# Fitting a nanobody to a stress responsive A/B barrel domain

How does a binder grip a surface that mixes small hydrophobic side chains with long charged ones? This site on a stress responsive A/B barrel domain from Bacteroidia is largely helical, with alanine, valine and proline lying among lysines and arginines. A binder has to cover the greasy parts without stranding the charges.

Target sequence: MIKHLVLFKLKAFATEAAKTAKLNEIKKSLEALPATIKVIKSLEVGINVNPDEDYDIALSVEVETMDDLEIYAKHPDHVACGAILRAVMQSRACVDYLI

Starting nanobody sequence: QVQLVETGGGLVQAGGSLRLSCAASGNFFRIEQMGWYRQAPGKQRELVAAITSEGIIKYADSVQGRFTISRDNAKNAVYLQMNSLTPEDTAVYFCNAGPPEERKRYGFEDYWGQGTQVTVSS

Predicted complex (target, then binder):
């Protein structure tokens, strides 16, 4: 089993309300993926609640194998989420590990 | 280094059409995704359309059915046909190219063009 753990930081927004709305939009888009991407064994999205931490949102995905992770990454619905995220993303960090 | 050059912007009447072109040049690894993004004054940059090297396409809801993205993998070029334009389509349009997902881990960023102005008058 592979855990795919990703952190995103968004670019600056004019207001906190606009940033919160975008984060919730991203969360909903990512949470829809298990319905269509069959290799996903579990998925969780968390929005940062600690104002002293820098990253805004976390994605945790479990898949069985590294080959399944590639299927996930290349799936049209995942690609669509990535395309939307690119408009507003400042930085990304990722770790893939065995569980 | 990758360089992206946009062409085809300009002034057009509402209901009109424009075709944007963008070619990637330079020393690059495989480009997985190319796309068009736009930014109107005072707004956040938003997706218009994206296309992968395998031809997987995503459109923003606001342009679905009016805009068509296409890609020439041999030329590393991406195109946007924009039909039935309205004043709400007025923005700077940016070409984007991104590396394969596995290369993002080494601190790679997406490549962006300088942008081309599209202005749609009433």

All structures and outcomes here are computed, and none has been tested experimentally. Residues are numbered sequentially along each chain, not by an antibody scheme.

At the start, the nanobody's framework residues Tyr37 and Leu47 rest on target Ala83, its CDR2 loop covers Pro76 and Val79, and CDR3 forms salt bridges with Arg86 and Arg92. Each variant is built on the best design so far, called the template. Mutations are always in the binder.

## Asn96 to Trp, Gly98 to Ile, Lys104 to Asn

Q: What happens when three CDR3 residues near target Arg86 change together?

A: Predicted affinity falls sharply. Asn96 and Gly98 only graze Arg86 in the template, while Lys104 puts a like charge beside it. The variant has no reliable pose. Two bulky replacements may crowd the arginine, but their effects cannot be separated from the loss of the lysine.

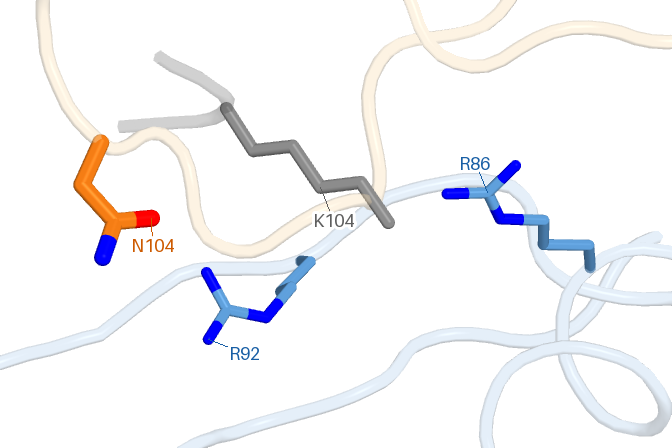
Lys104 to Asn, overlaid on the earlier pose near Arg86 and Arg92, with the old side chain gray, the new one orange and target residues blue. The close-ups each come from a single predicted structure, whose polar contacts are dashed; the text follows the consensus of the predictions, so the two can differ.

## Gln33 to Leu, Phe108 to Leu

Q: How do leucines fare in CDR1 and CDR3?

A: The pair comes out ahead in the prediction and becomes the template. Gln33 only brushes the target, whereas Leu33 packs against its Val79 and Ala83, a natural match of nonpolar groups. The pose shifts, bringing binder Pro100 onto Val79 and breaking the salt bridge from Glu101 to target Arg92. Position 108 has no steady contact either way, so Leu33 is the likelier contributor, though it is not isolated.

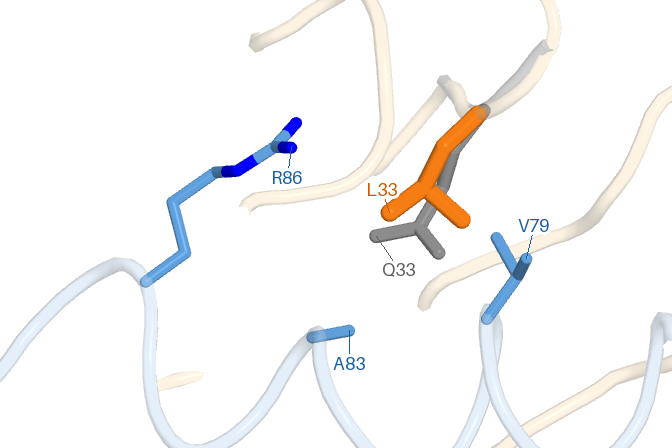
Gln33 to Leu beside target Val79, Ala83 and Arg86, with the old binder overlaid on the new pose.

## Pro99 to Ala

Q: Can alanine stand in for this CDR3 proline?

A: The mutation is predicted to be harmful. The backbone of Pro99 hydrogen-bonds to target Arg86, but Ala99 hardly reaches it. Proline's ring may hold the loop in a shape that presents this bond.

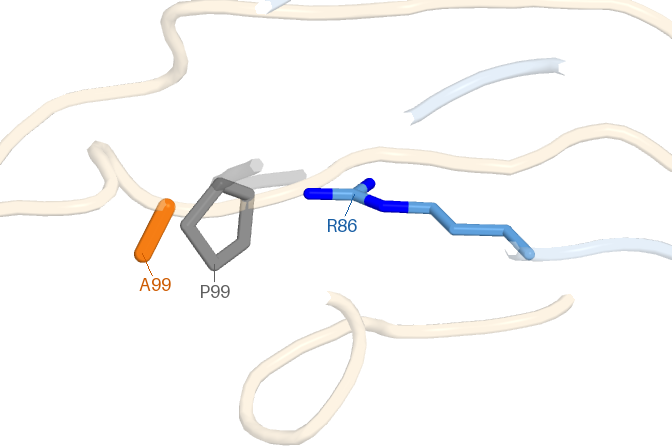
Pro99 to Ala beside target Arg86.

## Glu54 to Lys, Lys58 to Asn, Asn96 to Gly

Q: What follows from changing two residues in CDR2 and one in CDR3?

A: The variant scores far below the template. In the template, Glu54 lies against target Pro76, Lys58 hydrogen-bonds to Ser29 and leans on Ile84, and Asn96 hydrogen-bonds to Arg86. All three are replaced at once and no dependable pose emerges, so the blame cannot be divided.

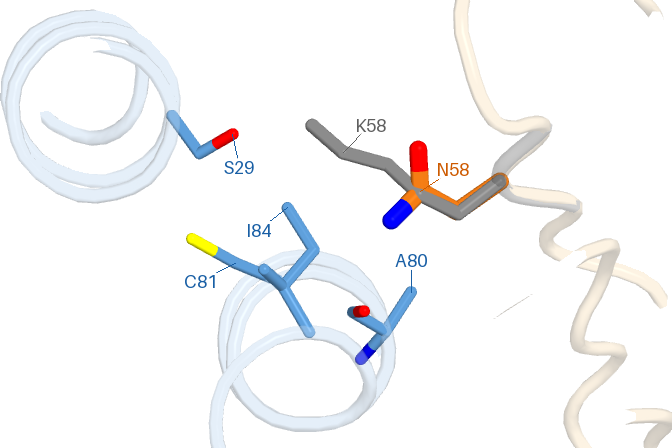
Lys58 to Asn, overlaid on the earlier pose near target Ser29, Ala80, Cys81 and Ile84.

## Leu33 to Arg, Pro100 to Val, Glu101 to Lys

Q: How does the site respond to two positive charges and a valine?

A: Predicted affinity decreases steeply. Leu33 and Pro100 cover target Val79 in the template, and Glu101 pairs with Arg86. The variant's pose is uncertain, but a charge on the hydrophobic patch and a lysine facing an arginine are both plausible liabilities.

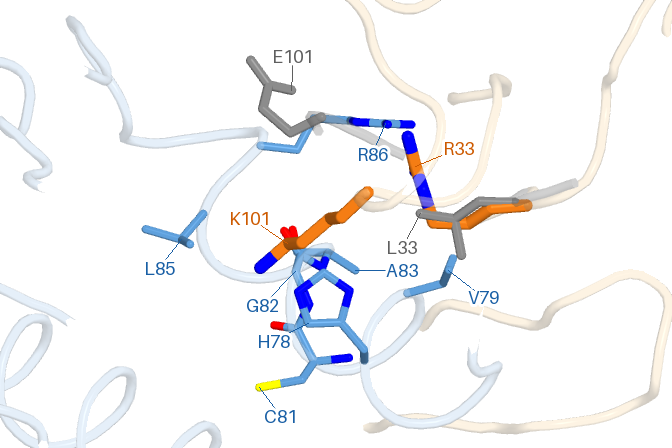
Glu101 to Lys and Leu33 to Arg, overlaid on the earlier pose near target Val79, Ala83 and Arg86.

## Thr52 to Arg

Q: What does a long, charged side chain do at this CDR2 position?

A: This single mutation is predicted to be very harmful. Thr52 sits against target Val79, and with arginine there is no convincing pose. The spot probably has too little room, or is too nonpolar, for it.

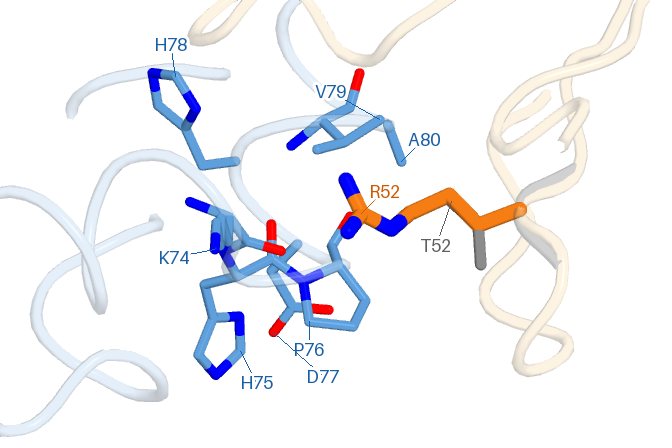
Thr52 to Arg, overlaid on the earlier pose near target residues Lys74 to Ala80.

## Glu54 to Val, Ile56 to Leu

Q: Do valine and leucine suit the CDR2 positions over target Pro76?

A: The variant comes out behind in the prediction. Both positions keep their packing on Pro76, Leu56 also reaches target Asp77, and binder Tyr37 gains packing on Ala83. These contacts do not explain the decline.

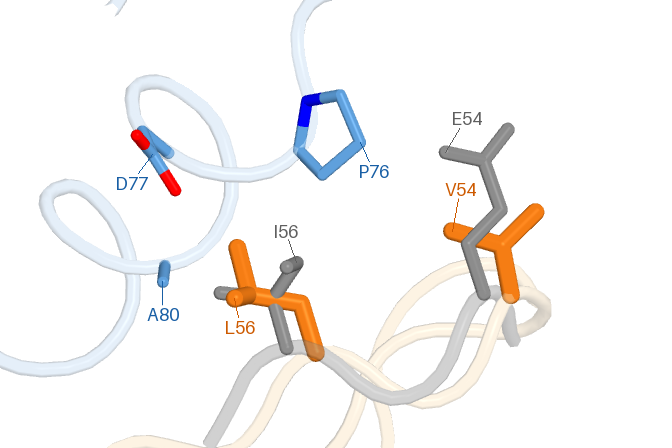
Ile56 to Leu and Glu54 to Val beside target Pro76, Asp77 and Ala80.

## Leu33 to Asp

Q: What about an acid in CDR1, within reach of target Arg86?

A: Predicted affinity falls. Asp33 only skims Arg86 and gives up leucine's packing on Val79 and Ala83. The pose shifts, and binder Pro99 and Pro100 lose their holds on Arg86 and Val79. This position seems better suited to the nonpolar patch than to the nearby charge.

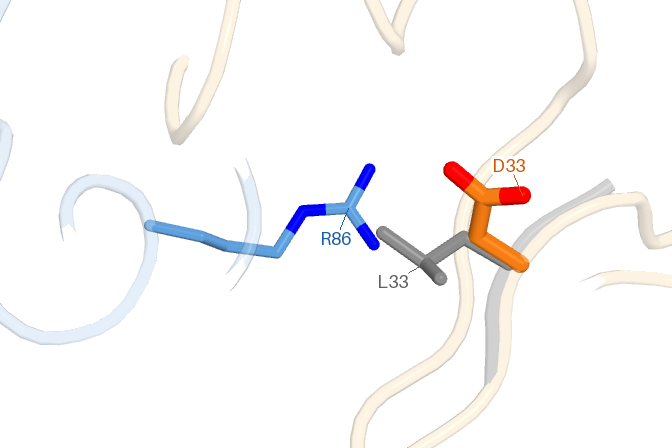
Leu33 to Asp near target Arg86, with the old binder overlaid on the new pose.

## Gly98 to Asp

Q: And an acid in CDR3, beside the same arginine?

A: It scores far below the template. Gly98 makes only slight contact with target Arg86, and the aspartate variant cannot be placed with confidence. Since the earlier variant carrying Ile98 also does badly, the loop may need glycine's small size or backbone freedom.

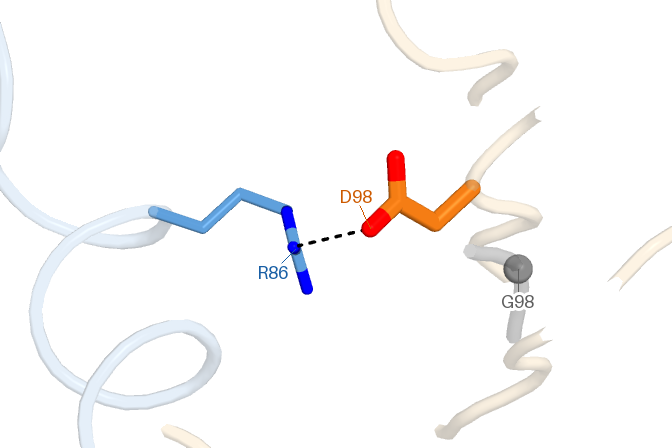
Gly98 to Asp beside target Arg86.

## Pro99 to Leu, Arg103 to Met

Q: How do two hydrophobic replacements in CDR3 fare?

A: Together they are predicted to be harmless, with no clear gain, so the template stays. Neither Leu99 nor either residue at 103 holds a steady contact. Target Arg86 loses its hydrogen bonds to binder positions 96 and 99, and Pro100 leaves Val79, while Tyr37 gains packing on Ala83. The contacts leave the even result unexplained, but Pro99 is evidently not indispensable.

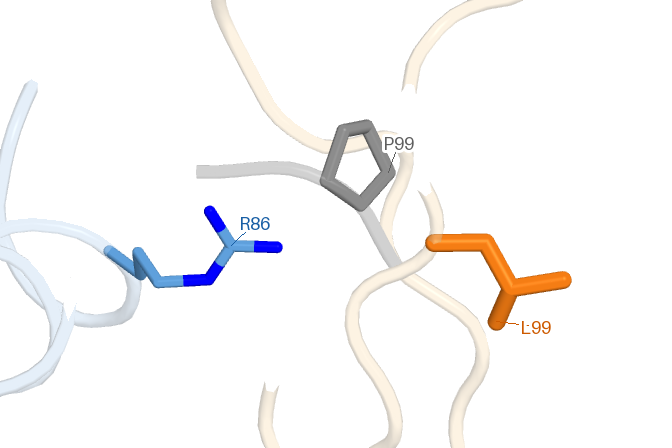
Pro99 to Leu near target Arg86.

## Pro100 to Glu, Asp110 to Arg

Q: What if CDR3 gains an acid at one position and reverses a charge at another?

A: Predicted affinity decreases greatly. The template's Pro100 rests on target Val79, and its Asp110 forms a salt bridge with Arg86. No trustworthy pose remains. Arg110 would be expected to repel Arg86, though Glu100 may also be a poor partner for valine.

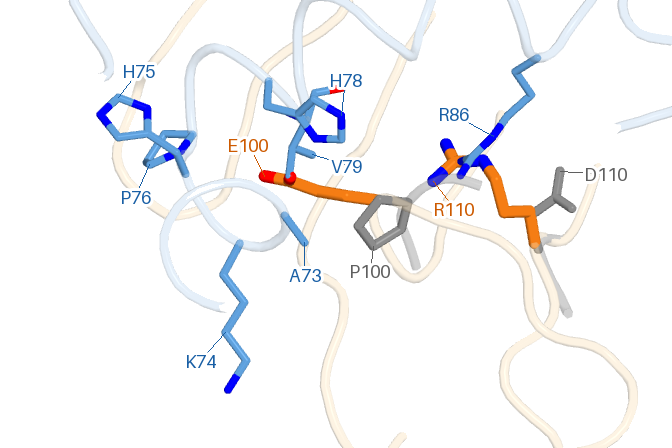
Pro100 to Glu and Asp110 to Arg, overlaid on the earlier pose near target Pro76, Val79 and Arg86.

## Pro100 to Leu

Q: How does leucine compare with proline next to target Val79?

A: Predicted affinity rises, and this variant becomes the template. Leu100 trades proline's packing on Val79 for light touches on target Ala73, Lys74, Val79 and Arg86. Binder Glu54 gains a salt bridge with Lys74, while Leu33 loosens from Val79 and Ala83. The benefit may come from this rearrangement more than from leucine's own contacts.

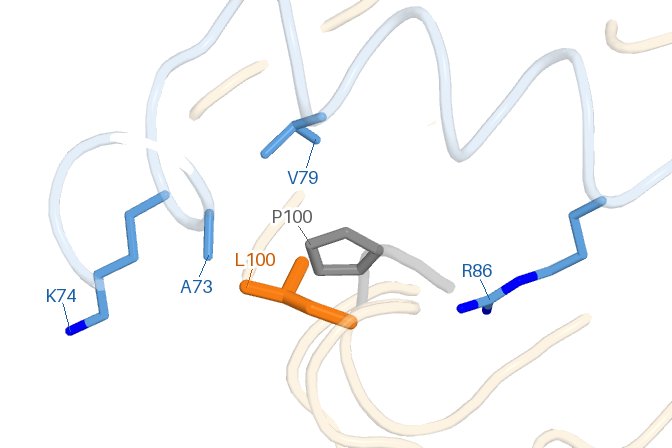
Pro100 to Leu among target Ala73, Lys74, Val79 and Arg86.

## Leu33 to Ala, Glu101 to Ser

Q: What comes of shortening one side chain in CDR1 and one in CDR3?

A: The variant scores below the new template. Ala33 loses what little contact leucine retains. Ser101 cannot reproduce glutamate's salt bridge with target Arg86 or its packing on Met89, and the bridge from binder Glu54 to Lys74 also goes. Losing the acid is a plausible cause, though it is not tested alone.

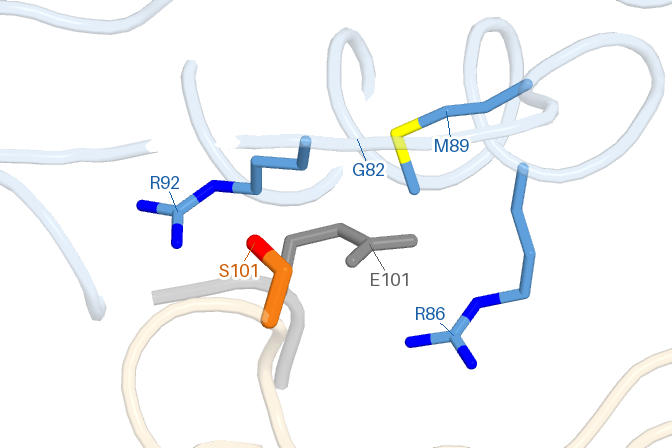
Glu101 to Ser near target Gly82, Arg86, Met89 and Arg92.

## Ile56 to Thr, Pro99 to Ile, Arg103 to Glu

Q: How does a threonine in CDR2 combine with two CDR3 mutations?

A: The combination comes out far behind in the prediction. Thr56 still covers target Pro76, but Ile99 lacks proline's backbone bond to Arg86, and Glu103 drops arginine's salt bridge with target Glu70. The pose shifts, and Arg86 exchanges binder Glu101 for Asp110 as a salt-bridge partner. The lost contacts point toward CDR3, without singling out either mutation.

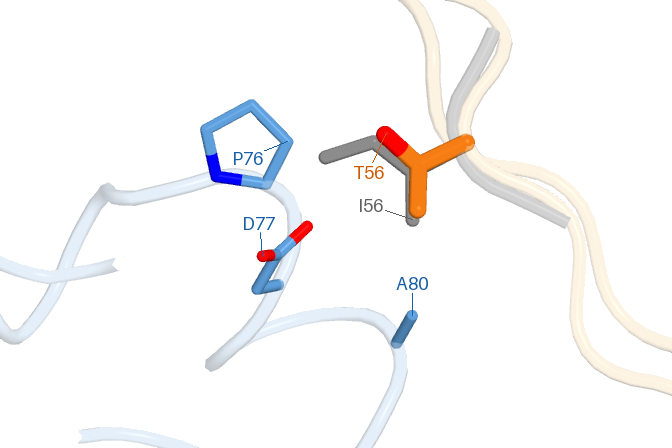
Ile56 to Thr near target Pro76, Asp77 and Ala80, with the old binder overlaid on the new pose.

## Glu102 to Leu, Lys104 to Arg

Q: What happens when CDR3 swaps an acid for leucine and a lysine for arginine?

A: The pair is predicted to be very harmful. Glu102 hydrogen-bonds to target His4 and His78 and pairs with Arg92, whereas Leu102 settles against Gly82, Leu85, Arg86 and Met89. Arg104 turns lysine's faint contacts into a hydrogen bond with the backbone of target Gln90, but binder Glu54 and Glu101 lose their salt bridges. The new contacts apparently cannot repay the lost polar network.

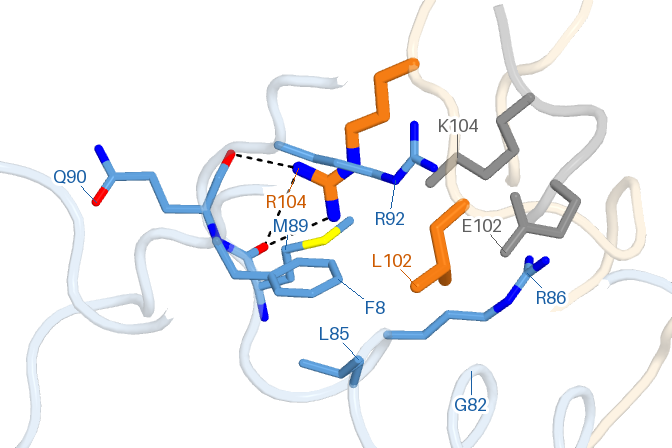
Glu102 to Leu and Lys104 to Arg near target Arg86, Met89, Gln90 and Arg92, with the old binder overlaid on the new pose.

## Phe29 to Gly, Ile56 to Thr, Leu100 to Pro

Q: What is the effect of glycine in CDR1, threonine in CDR2 and a return to proline in CDR3?

A: Predicted affinity increases, making this the template. Position 29 has no steady contact before or after. Thr56 keeps isoleucine's hold on target Pro76 and adds Asp77, while Pro100 packs on Val79 again. Binder Leu33 returns to Ala83, and in the framework Arg45 meets Ala87 and Glu46 pairs with Lys22, although Glu54 loses Lys74. No one mutation can take the credit, especially as Leu100 scores above proline in the earlier background.

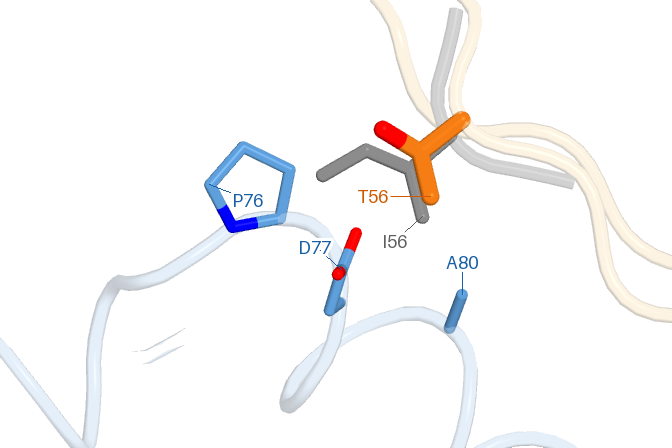
Ile56 to Thr beside target Pro76, Asp77 and Ala80, with the old binder overlaid on the new pose.

## What this target wants from a binder

That last variant is the best overall, scoring far above the start with a confidently predicted interface. It carries Phe29 to Gly, Gln33 to Leu, Ile56 to Thr and Phe108 to Leu.

Final nanobody sequence: QVQLVETGGGLVQAGGSLRLSCAASGNFGRIELMGWYRQAPGKQRELVAAITSEGTIKYADSVQGRFTISRDNAKNAVYLQMNSLTPEDTAVYFCNAGPPEERKRYGLEDYWGQGTQVTVSS

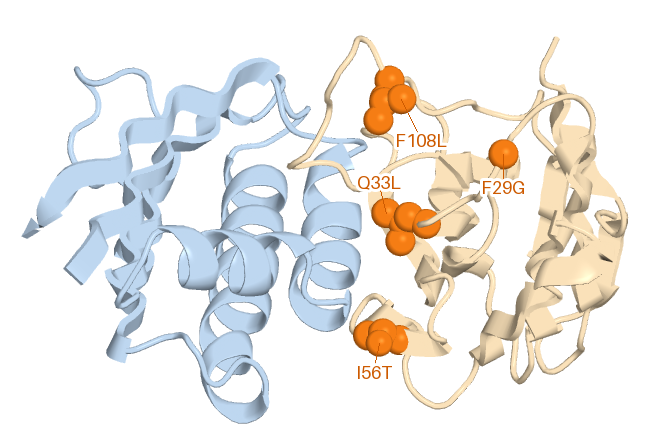
The final complex, with the target pale blue, the binder pale orange and side chains that differ from the start as orange spheres.

The predictions favor uncharged cover for target Pro76, Val79 and Ala83: leucine at binder position 33, compact threonines at 52 and 56, and proline or leucine at 100, depending on the background. Framework Tyr37 and Leu47 extend that cover, and Lys58 reaches target Ser29 and Ile84.

They also favor acids facing the target's arginines, with binder Glu101 and Asp110 at Arg86 and Glu102 at Arg92. Asn96 and the Pro99 backbone add hydrogen bonds to Arg86, and Gly98 is best left small.

The mutations to avoid on this evidence are charges at 33 or 52, aspartate at 98 and alanine at 99. Removing or reversing the CDR3 acids also looks costly, although those mutations are only tried alongside others.